Scientist: This site on holo-[acyl-carrier-protein] synthase mixes greasy patches with charges of both signs and exposed loop backbone. A binder has to cover the hydrocarbon while giving polar groups partners to replace the water they lose. Our starting point is a 68-residue minibinder.

Target sequence: MRKTITEVHMDISHGVDLERISRFDALIHKPSFMNGVYTDNERAFILSSARPVRTAASSFAAKEAIAKALGRGLYGLLPREIEVLRDEKGRPEASLLGRAAEQYGDRSISLSISYKDDYTVASCVLWRA

Starting binder: NILSKEEFEEKVDNFVDIGLEIVKEEGGFNIPRTVLIWFEQNEDVDLADFMSIVKEGTKRVMEKLAAQ

In silico complex, binder last:
């Protein structure tokens, strides 16, 4: 039993992404960026938030972090296939959709988002038992 | 908006160039990162054209990587 905990998490991966928030100042006004990158639920959350540009940037950083953790699987990692919202306690929560869900839906995802000045960072750990 | 064939090819070529540069910098193709930089460098297009650019650009990046 001494090695059981580490052996239970045979497939563990992690990802991190840093984004400059002001980079999204212009992007948030491009309809095809917003519609192609974010889901309807994400756009509603971003546009209703107190700081929409920061929220768009941090949600994007989370998508990037998760994509890195999954590897660079070309056909299953469109940005809108990684939906970033909040759980009932307000914590960042990611869901895989579409082909990402079909390929990687058995992963558990832990996601953390932080801000400092004009930067946001997202960090994630993914695992499968 | 409807892109001409020439405009479509130019935007796909730009997507491919960005994607391959990311491969050099990060060691692999990163679709979300490529999309972010692409939108910084290009005027907005309609959604259907954007999705077609990503689909075709992704295909070409993968073909180029397989040829190396």
């Amino acid at each position: 039993m001494r090695k059981t905990i580490t052996e239970v998490h045979m497939d563990i991966s992690h990802g991190v992404d840093l984004e400059r928030i002001s980079r999204f100042d212009a992007l948030i006004h491009k309809p095809s960026f917003m519609n192609g990158v974010y889901t309807d639920n994400e756009r509603a959350f971003i546009l209703s938030s107190a700081r929409p540009v920061r929220t768009a940037a941090s949600s994007f950083a989370a998508k990037e972090a998760i994509a890195k953790a999954l590897g660079r699987g070309l056909y299953g990692l469109l940005p809108r296939e990684i939906e970033v919202l909040r759980d009932e306690k307000g914590r960042p929560e990611a869901s895989l959709l579409g082909r990402a869900a079909e390929q990687y839906g058995d992963r558990s995802i832990s996601l953390s988002i932080s801000y400092k000045d004009d930067y946001t960072v997202a960090s994630c750990v993914l695992w499968r038992a | 908006n409807i892109l001409s064939k020439e405009e479509f090819e130019e935007k796909v070529d730009n997507f491919v160039d960005i994607g391959l540069e990311i491969v050099k910098e990060e060691g692999g193709f990163n679709i979300p990162r490529t999309v972010l930089i692409w939108f910084e460098q290009n005027e907005d297009v309609d959604l259907a054209d954007f999705m077609s650019i990503v689909k075709e650009g992704t295909k070409r990046v993968m073909e180029k990587l397989a040829a190396q």

How do they meet?

Colleague: Every structure and effect here comes from computational prediction, with nothing measured in a lab. From the binder's second helix, Pro32, Leu36 and Phe39 lie against a surface that includes target Phe24, Phe33 and Phe60. Binder Arg33 and Glu40 form salt bridges with target Glu19 and Arg23, respectively. The following loop hydrogen-bonds to target Lys30 and Ser32, and the third helix reaches target Leu74 and Tyr75.

Scientist: Call the best design so far the reference. What do L36Y and L47M do together?

Colleague: Predicted binding is greatly reduced. In the second helix, Tyr36 gains a hydrogen bond to target Arg23 but loses leucine's contact with target Phe33. In the third, Met47 still touches target Asn35 but lacks the backbone hydrogen bond to target Ser32. Either substitution could be responsible.

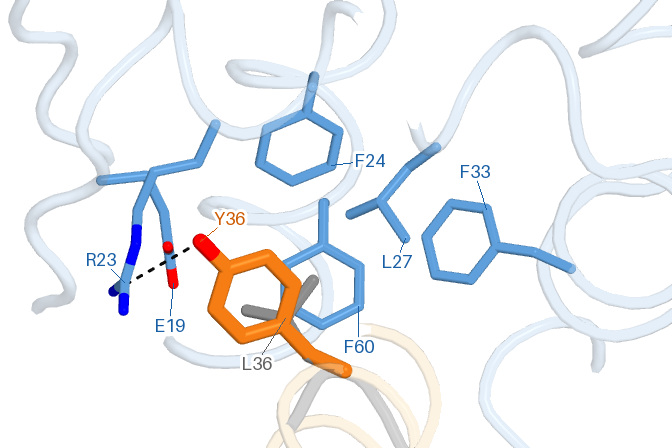
L36Y near target Arg23, Phe33 and Phe60, with the old side chain gray, the new one orange and target residues blue. Here and below, any dashes link polar atoms that lie close in one sampled model; the text goes by what most predictions agree on, which may be fewer bonds.

Scientist: What about F39W, in the second helix?

Colleague: It is computed to be strongly unfavorable. Phe39 rests against target Ser32 and Phe33 and makes a backbone hydrogen bond to target Lys30. The mutant cannot be placed reliably, so its contacts are unknown, though the larger ring may simply not fit.

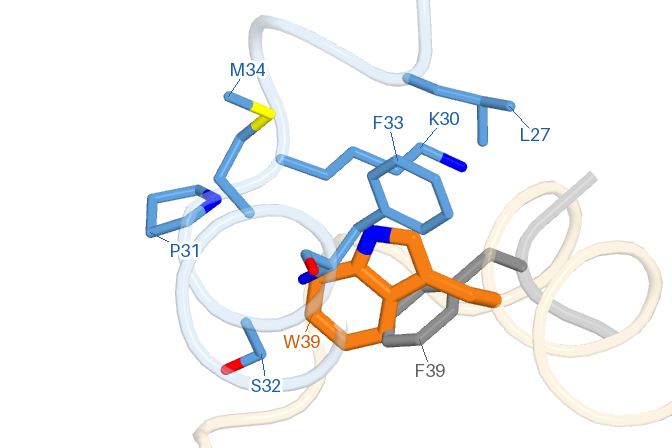
F39W laid onto the earlier design's pose, near target Lys30, Ser32 and Phe33.

Scientist: And G28E with M62R?

Colleague: The predicted effect is positive, and both enter the reference. In the loop, Gly28 grazes target Arg72, while Glu28 finds no consistent partner. In the third helix, Arg62 trades methionine's contact with target Leu74 for packing against target Tyr75 and a hydrogen bond to its backbone. That bond is a plausible cause, but the two substitutions are not separated here.

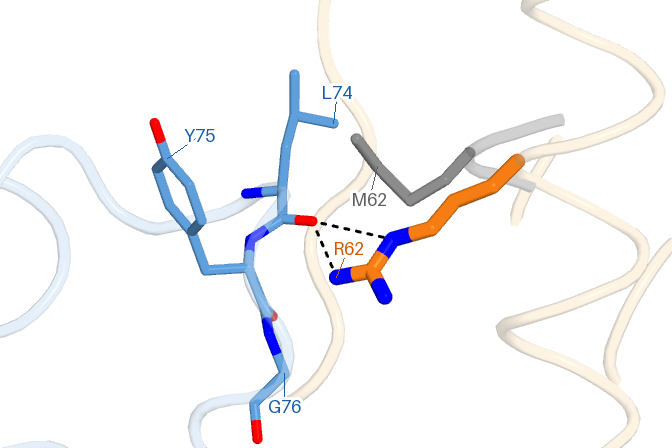
M62R beside target Leu74, Tyr75 and Gly76.

Scientist: What happens with E28Y at that loop position?

Colleague: Predicted binding is essentially unchanged. Tyr28 leans on target Arg72, where glutamate has no settled contact, but the added packing brings no evident benefit. Glu28 stays.

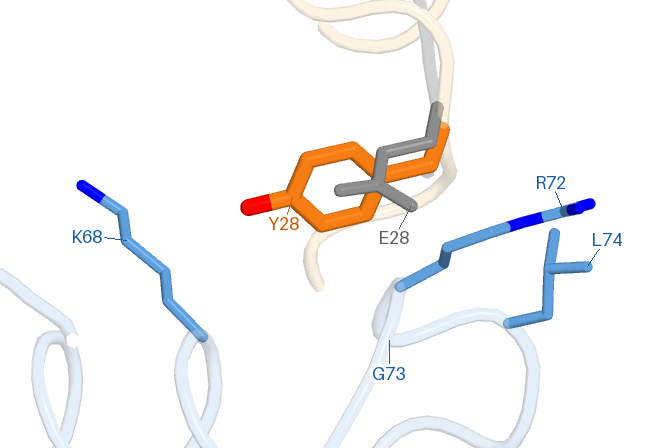
E28Y near target Lys68, Arg72 and Gly73.

Scientist: How does M51Q fare, in the third helix?

Colleague: It is computed to be favorable and is carried forward. Met51 only brushes target Leu78, and Gln51 has no lasting contact with the target, so the contacts do not explain the gain.

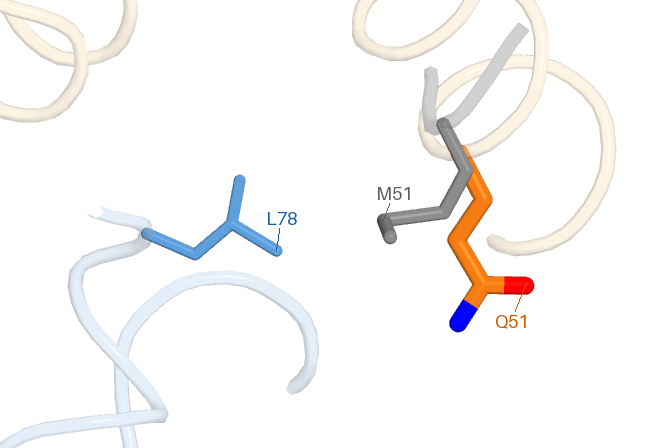
M51Q with target Leu78.

Scientist: And V45T, in the loop before that helix?

Colleague: Predicted binding is reduced. Valine and threonine have similar shapes, and both make the backbone hydrogen bond to target Ser32. The added hydroxyl might disturb the binder's own loop, but the interface shows no clear cause.

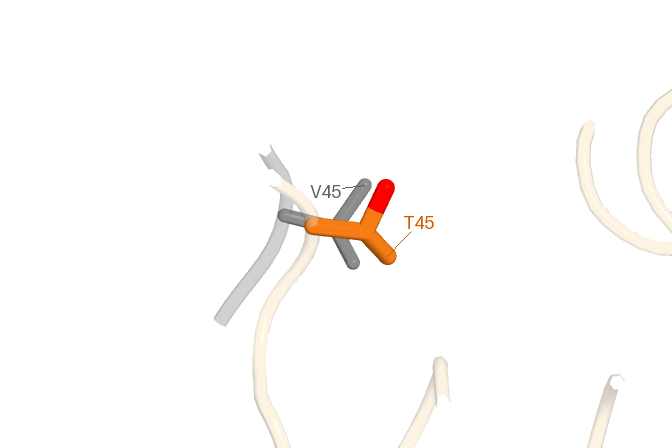
V45T, with no target residue close enough to be drawn.

Scientist: Returning to binder position 39, what does F39K do?

Colleague: The predicted effect is strongly negative. The mutant has no trustworthy placement to compare with phenylalanine's fit against target Ser32 and Phe33. Since a flexible cation and a larger aromatic both fare badly, I infer that this spot needs hydrophobic character at about phenylalanine's size.

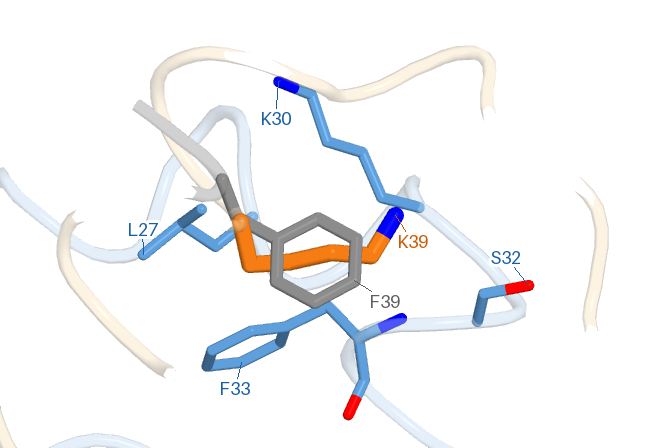
F39K laid onto the earlier design's pose, near target Leu27, Lys30, Ser32 and Phe33.

Scientist: What about I37E together with D44N?

Colleague: The pair is computed to be unfavorable. Position 37, in the second helix, only skims target Arg23 with either residue. In the loop, Asn44 keeps the hydrogen bond to the backbone of target Ser32, while its packing shifts from target Lys30 and Ser32 to Lys30 and Pro31. Binder Glu40 also stops packing against target Arg23. Removing a negative charge near the lysine may matter, but neither substitution is isolated.

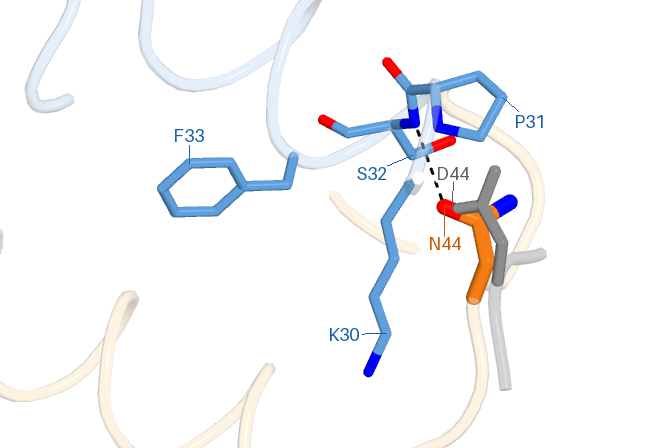
D44N beside target Lys30, Pro31 and Ser32.

Scientist: And L65W, near the end of the third helix?

Colleague: The predicted effect is about neutral. Leu65 has no regular partner in this reference, whereas tryptophan reaches target Gly73 and Leu74. Covering more surface here seems to add little, and the leucine remains.

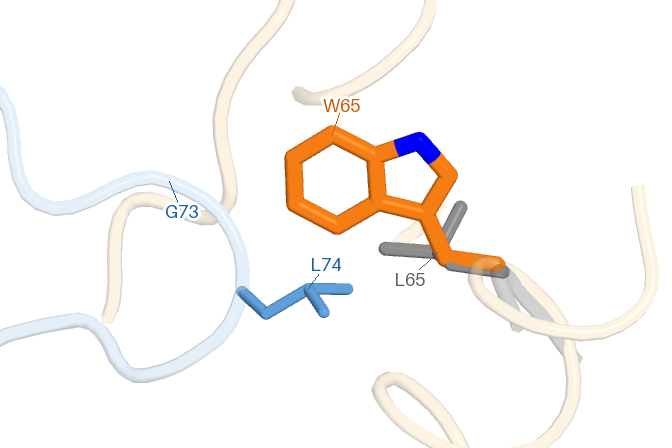
L65W with target Gly73 and Leu74.

Scientist: What does N30D do, just before the second helix?

Colleague: Predicted binding is improved, and this mutant becomes the reference. Asn30 hydrogen-bonds to target Glu64 and lies against target Arg72. Asp30 gives up that hydrogen bond but adds a salt bridge to the arginine. The attraction apparently outweighs having a negative charge close to the glutamate.

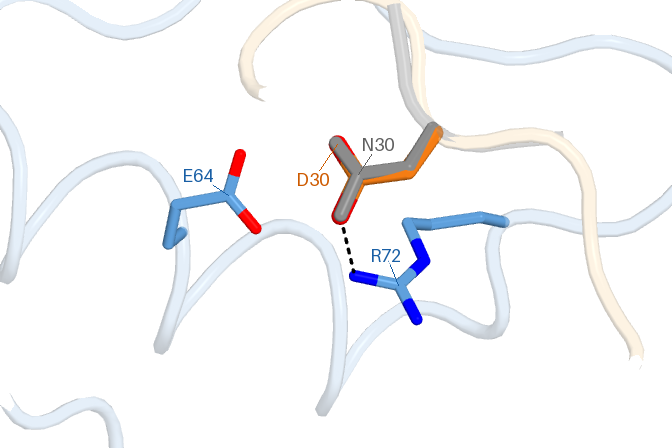
N30D with target Glu64 and Arg72.

Scientist: How about L47D, at the start of the third helix?

Colleague: This is computed to be favorable, so Asp47 joins the reference. It preserves leucine's backbone hydrogen bond to target Ser32 and contact with target Asn35, and adds hydrogen bonds to both. A short carboxylate probably suits these polar neighbors better than hydrocarbon does. Elsewhere, binder Phe50 shifts from target Gly36 to Ser32, and binder Glu28 loses a hydrogen bond it has acquired with the backbone of target Gly73.

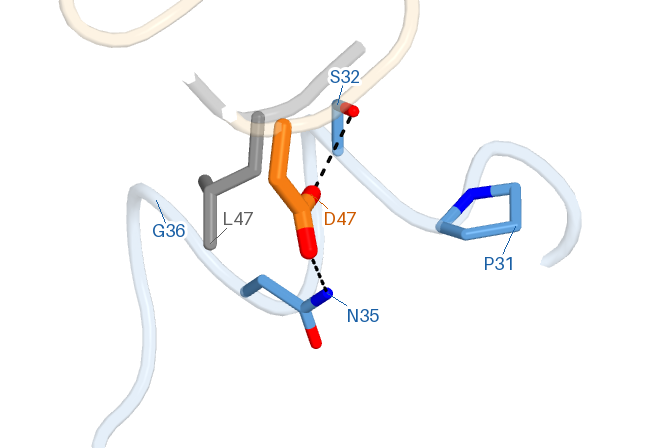
L47D near target Ser32, Asn35 and Gly36.

Scientist: And D44Y, back in the preceding loop?

Colleague: Predicted binding is sharply reduced. Asp44 sits against target Lys30 and hydrogen-bonds to the backbone of target Ser32, while tyrosine merely grazes the serine. Farther away, the backbone hydrogen bond between binder Phe29 and target Gly73 disappears. New contacts, including a salt bridge from binder Glu26 to target Arg72, do not compensate. The bulky ring may shift how the binder sits.

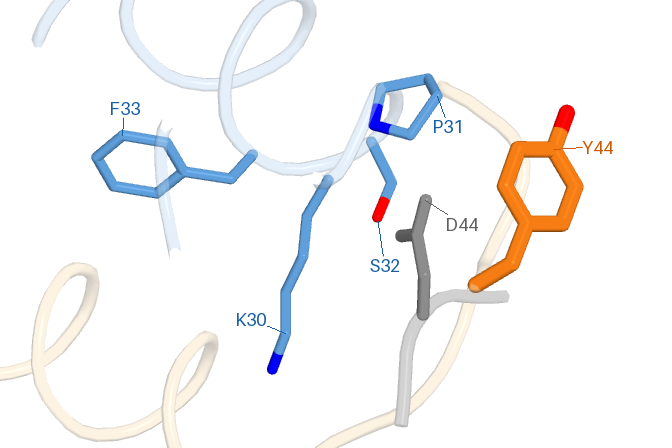
D44Y near target Lys30, Ser32 and Phe33.

Scientist: What is the effect of D30Q?

Colleague: It is computed to be highly unfavorable. The salt bridge to target Arg72 goes, and glutamine makes only glancing contact with target Glu64 and Lys68. Neighboring binder Phe29 loses its hold on target Gly73 and Leu74. With aspartate ahead of both amides, its charge seems to help secure this loop.

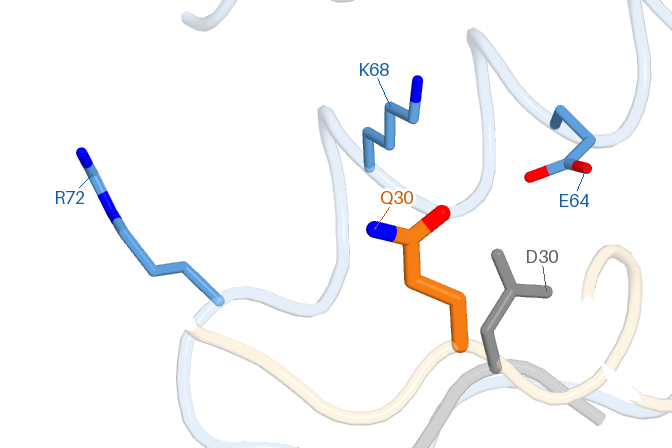
D30Q with target Glu64, Lys68 and Arg72.

Scientist: And R62V, in the third helix?

Colleague: The predicted effect is negative. Valine still touches target Tyr75 but cannot make arginine's hydrogen bonds to that residue's backbone and side chain. Binder Glu28 and Phe29 also lose contacts along the same target loop. This supports a role for arginine's reach and polar tip, a combination that neither valine nor methionine offers.

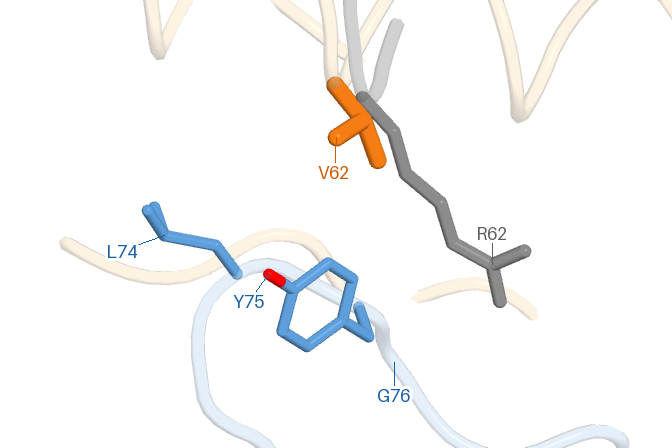
R62V beside target Leu74, Tyr75 and Gly76.

Scientist: What about D46S, in the loop?

Colleague: Predicted binding is about the same, and Asp46 is retained. Both residues make a backbone hydrogen bond to target Ser32, which may be why this side-chain exchange matters so little.

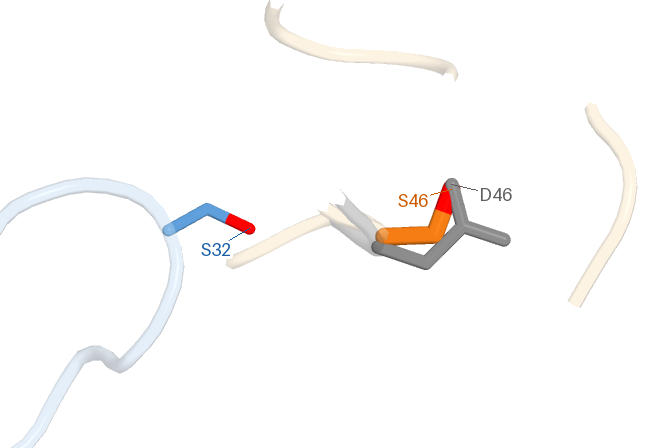
D46S with target Ser32.

Scientist: And next door, D47K?

Colleague: The predicted effect is large and negative. Aspartate's hydrogen bonds to target Ser32 and Asn35 vanish, lysine finds no stable partner, and the binder adopts a different pose. A long, positive hydrogen-bond donor seems a poor replacement for a compact acceptor here.

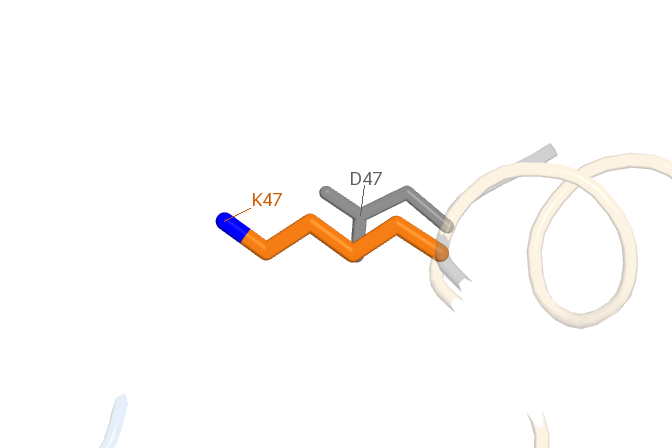
D47K with the old binder laid onto the new pose and no target residue close enough to be drawn.

Scientist: How does I31E fare, at the start of the second helix?

Colleague: Predicted binding is much reduced. Ile31 nestles against target Gly76, Leu77 and Leu78, whereas glutamate hardly reaches Gly76 and Leu78. Binder Phe29 again parts from target Gly73 and Leu74. A carboxylate is costly to strip of water, and this nonpolar stretch probably offers little in return.

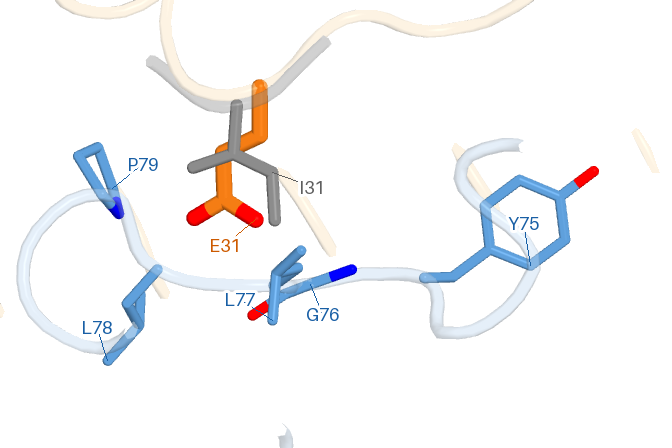
I31E near target Gly76, Leu77 and Leu78.

Scientist: And L36V, farther along that helix?

Colleague: It is computed to be unfavorable. Leu36 touches target Arg23, Phe24, Leu27, Phe33 and Phe60, and the shorter valine no longer reaches Phe24 or Leu27. Leucine appears to fill this hollow better. Tyrosine also misses part of it, although that mutant carries a second substitution.

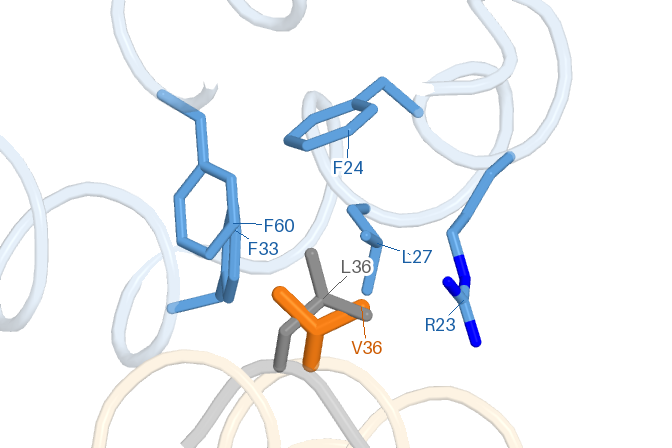
L36V among target Arg23, Phe24, Leu27, Phe33 and Phe60.

Scientist: Which design comes out best overall?

Colleague: The one carrying G28E, N30D, L47D, M51Q and M62R. Its predicted binding is greatly improved over the start, and its interface is modelled with confidence.

Final binder: NILSKEEFEEKVDNFVDIGLEIVKEEGEFDIPRTVLIWFEQNEDVDDADFQSIVKEGTKRVREKLAAQ

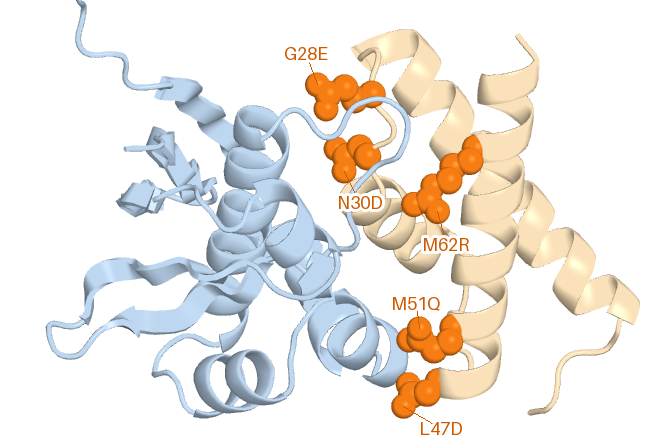
The whole final complex, with the target pale blue, the binder pale orange and side chains that differ from the start as orange spheres.

Scientist: So what does this target want from a binder?

Colleague: The predictions favor closely fitted hydrophobic side chains on the second helix: isoleucine at 31 against target Gly76 to Leu78, leucine at 36 among the target's phenylalanines, and phenylalanine at 39 against target Phe33.

Around that center, they favor specific polar partners. Binder Asp30 pairs with target Arg72, Asp44 with the backbone of target Ser32, Asp47 with target Ser32 and Asn35, and Arg62 with target Tyr75. The backbone bond from binder Phe29 to target Gly73 also looks worth preserving, since several unfavorable mutants lose it. Binder Val45 and Gln51 are preferred for reasons the contacts leave open.

Extra aromatic contact at binder positions 28 or 65 brings no predicted gain. The predictions argue against a charge at 31 or 39, a bigger ring at 39, a shorter side chain at 36, bulk at 44, lysine at 47, and removing the negative charge at 30 or the long hydrogen-bond donor at 62.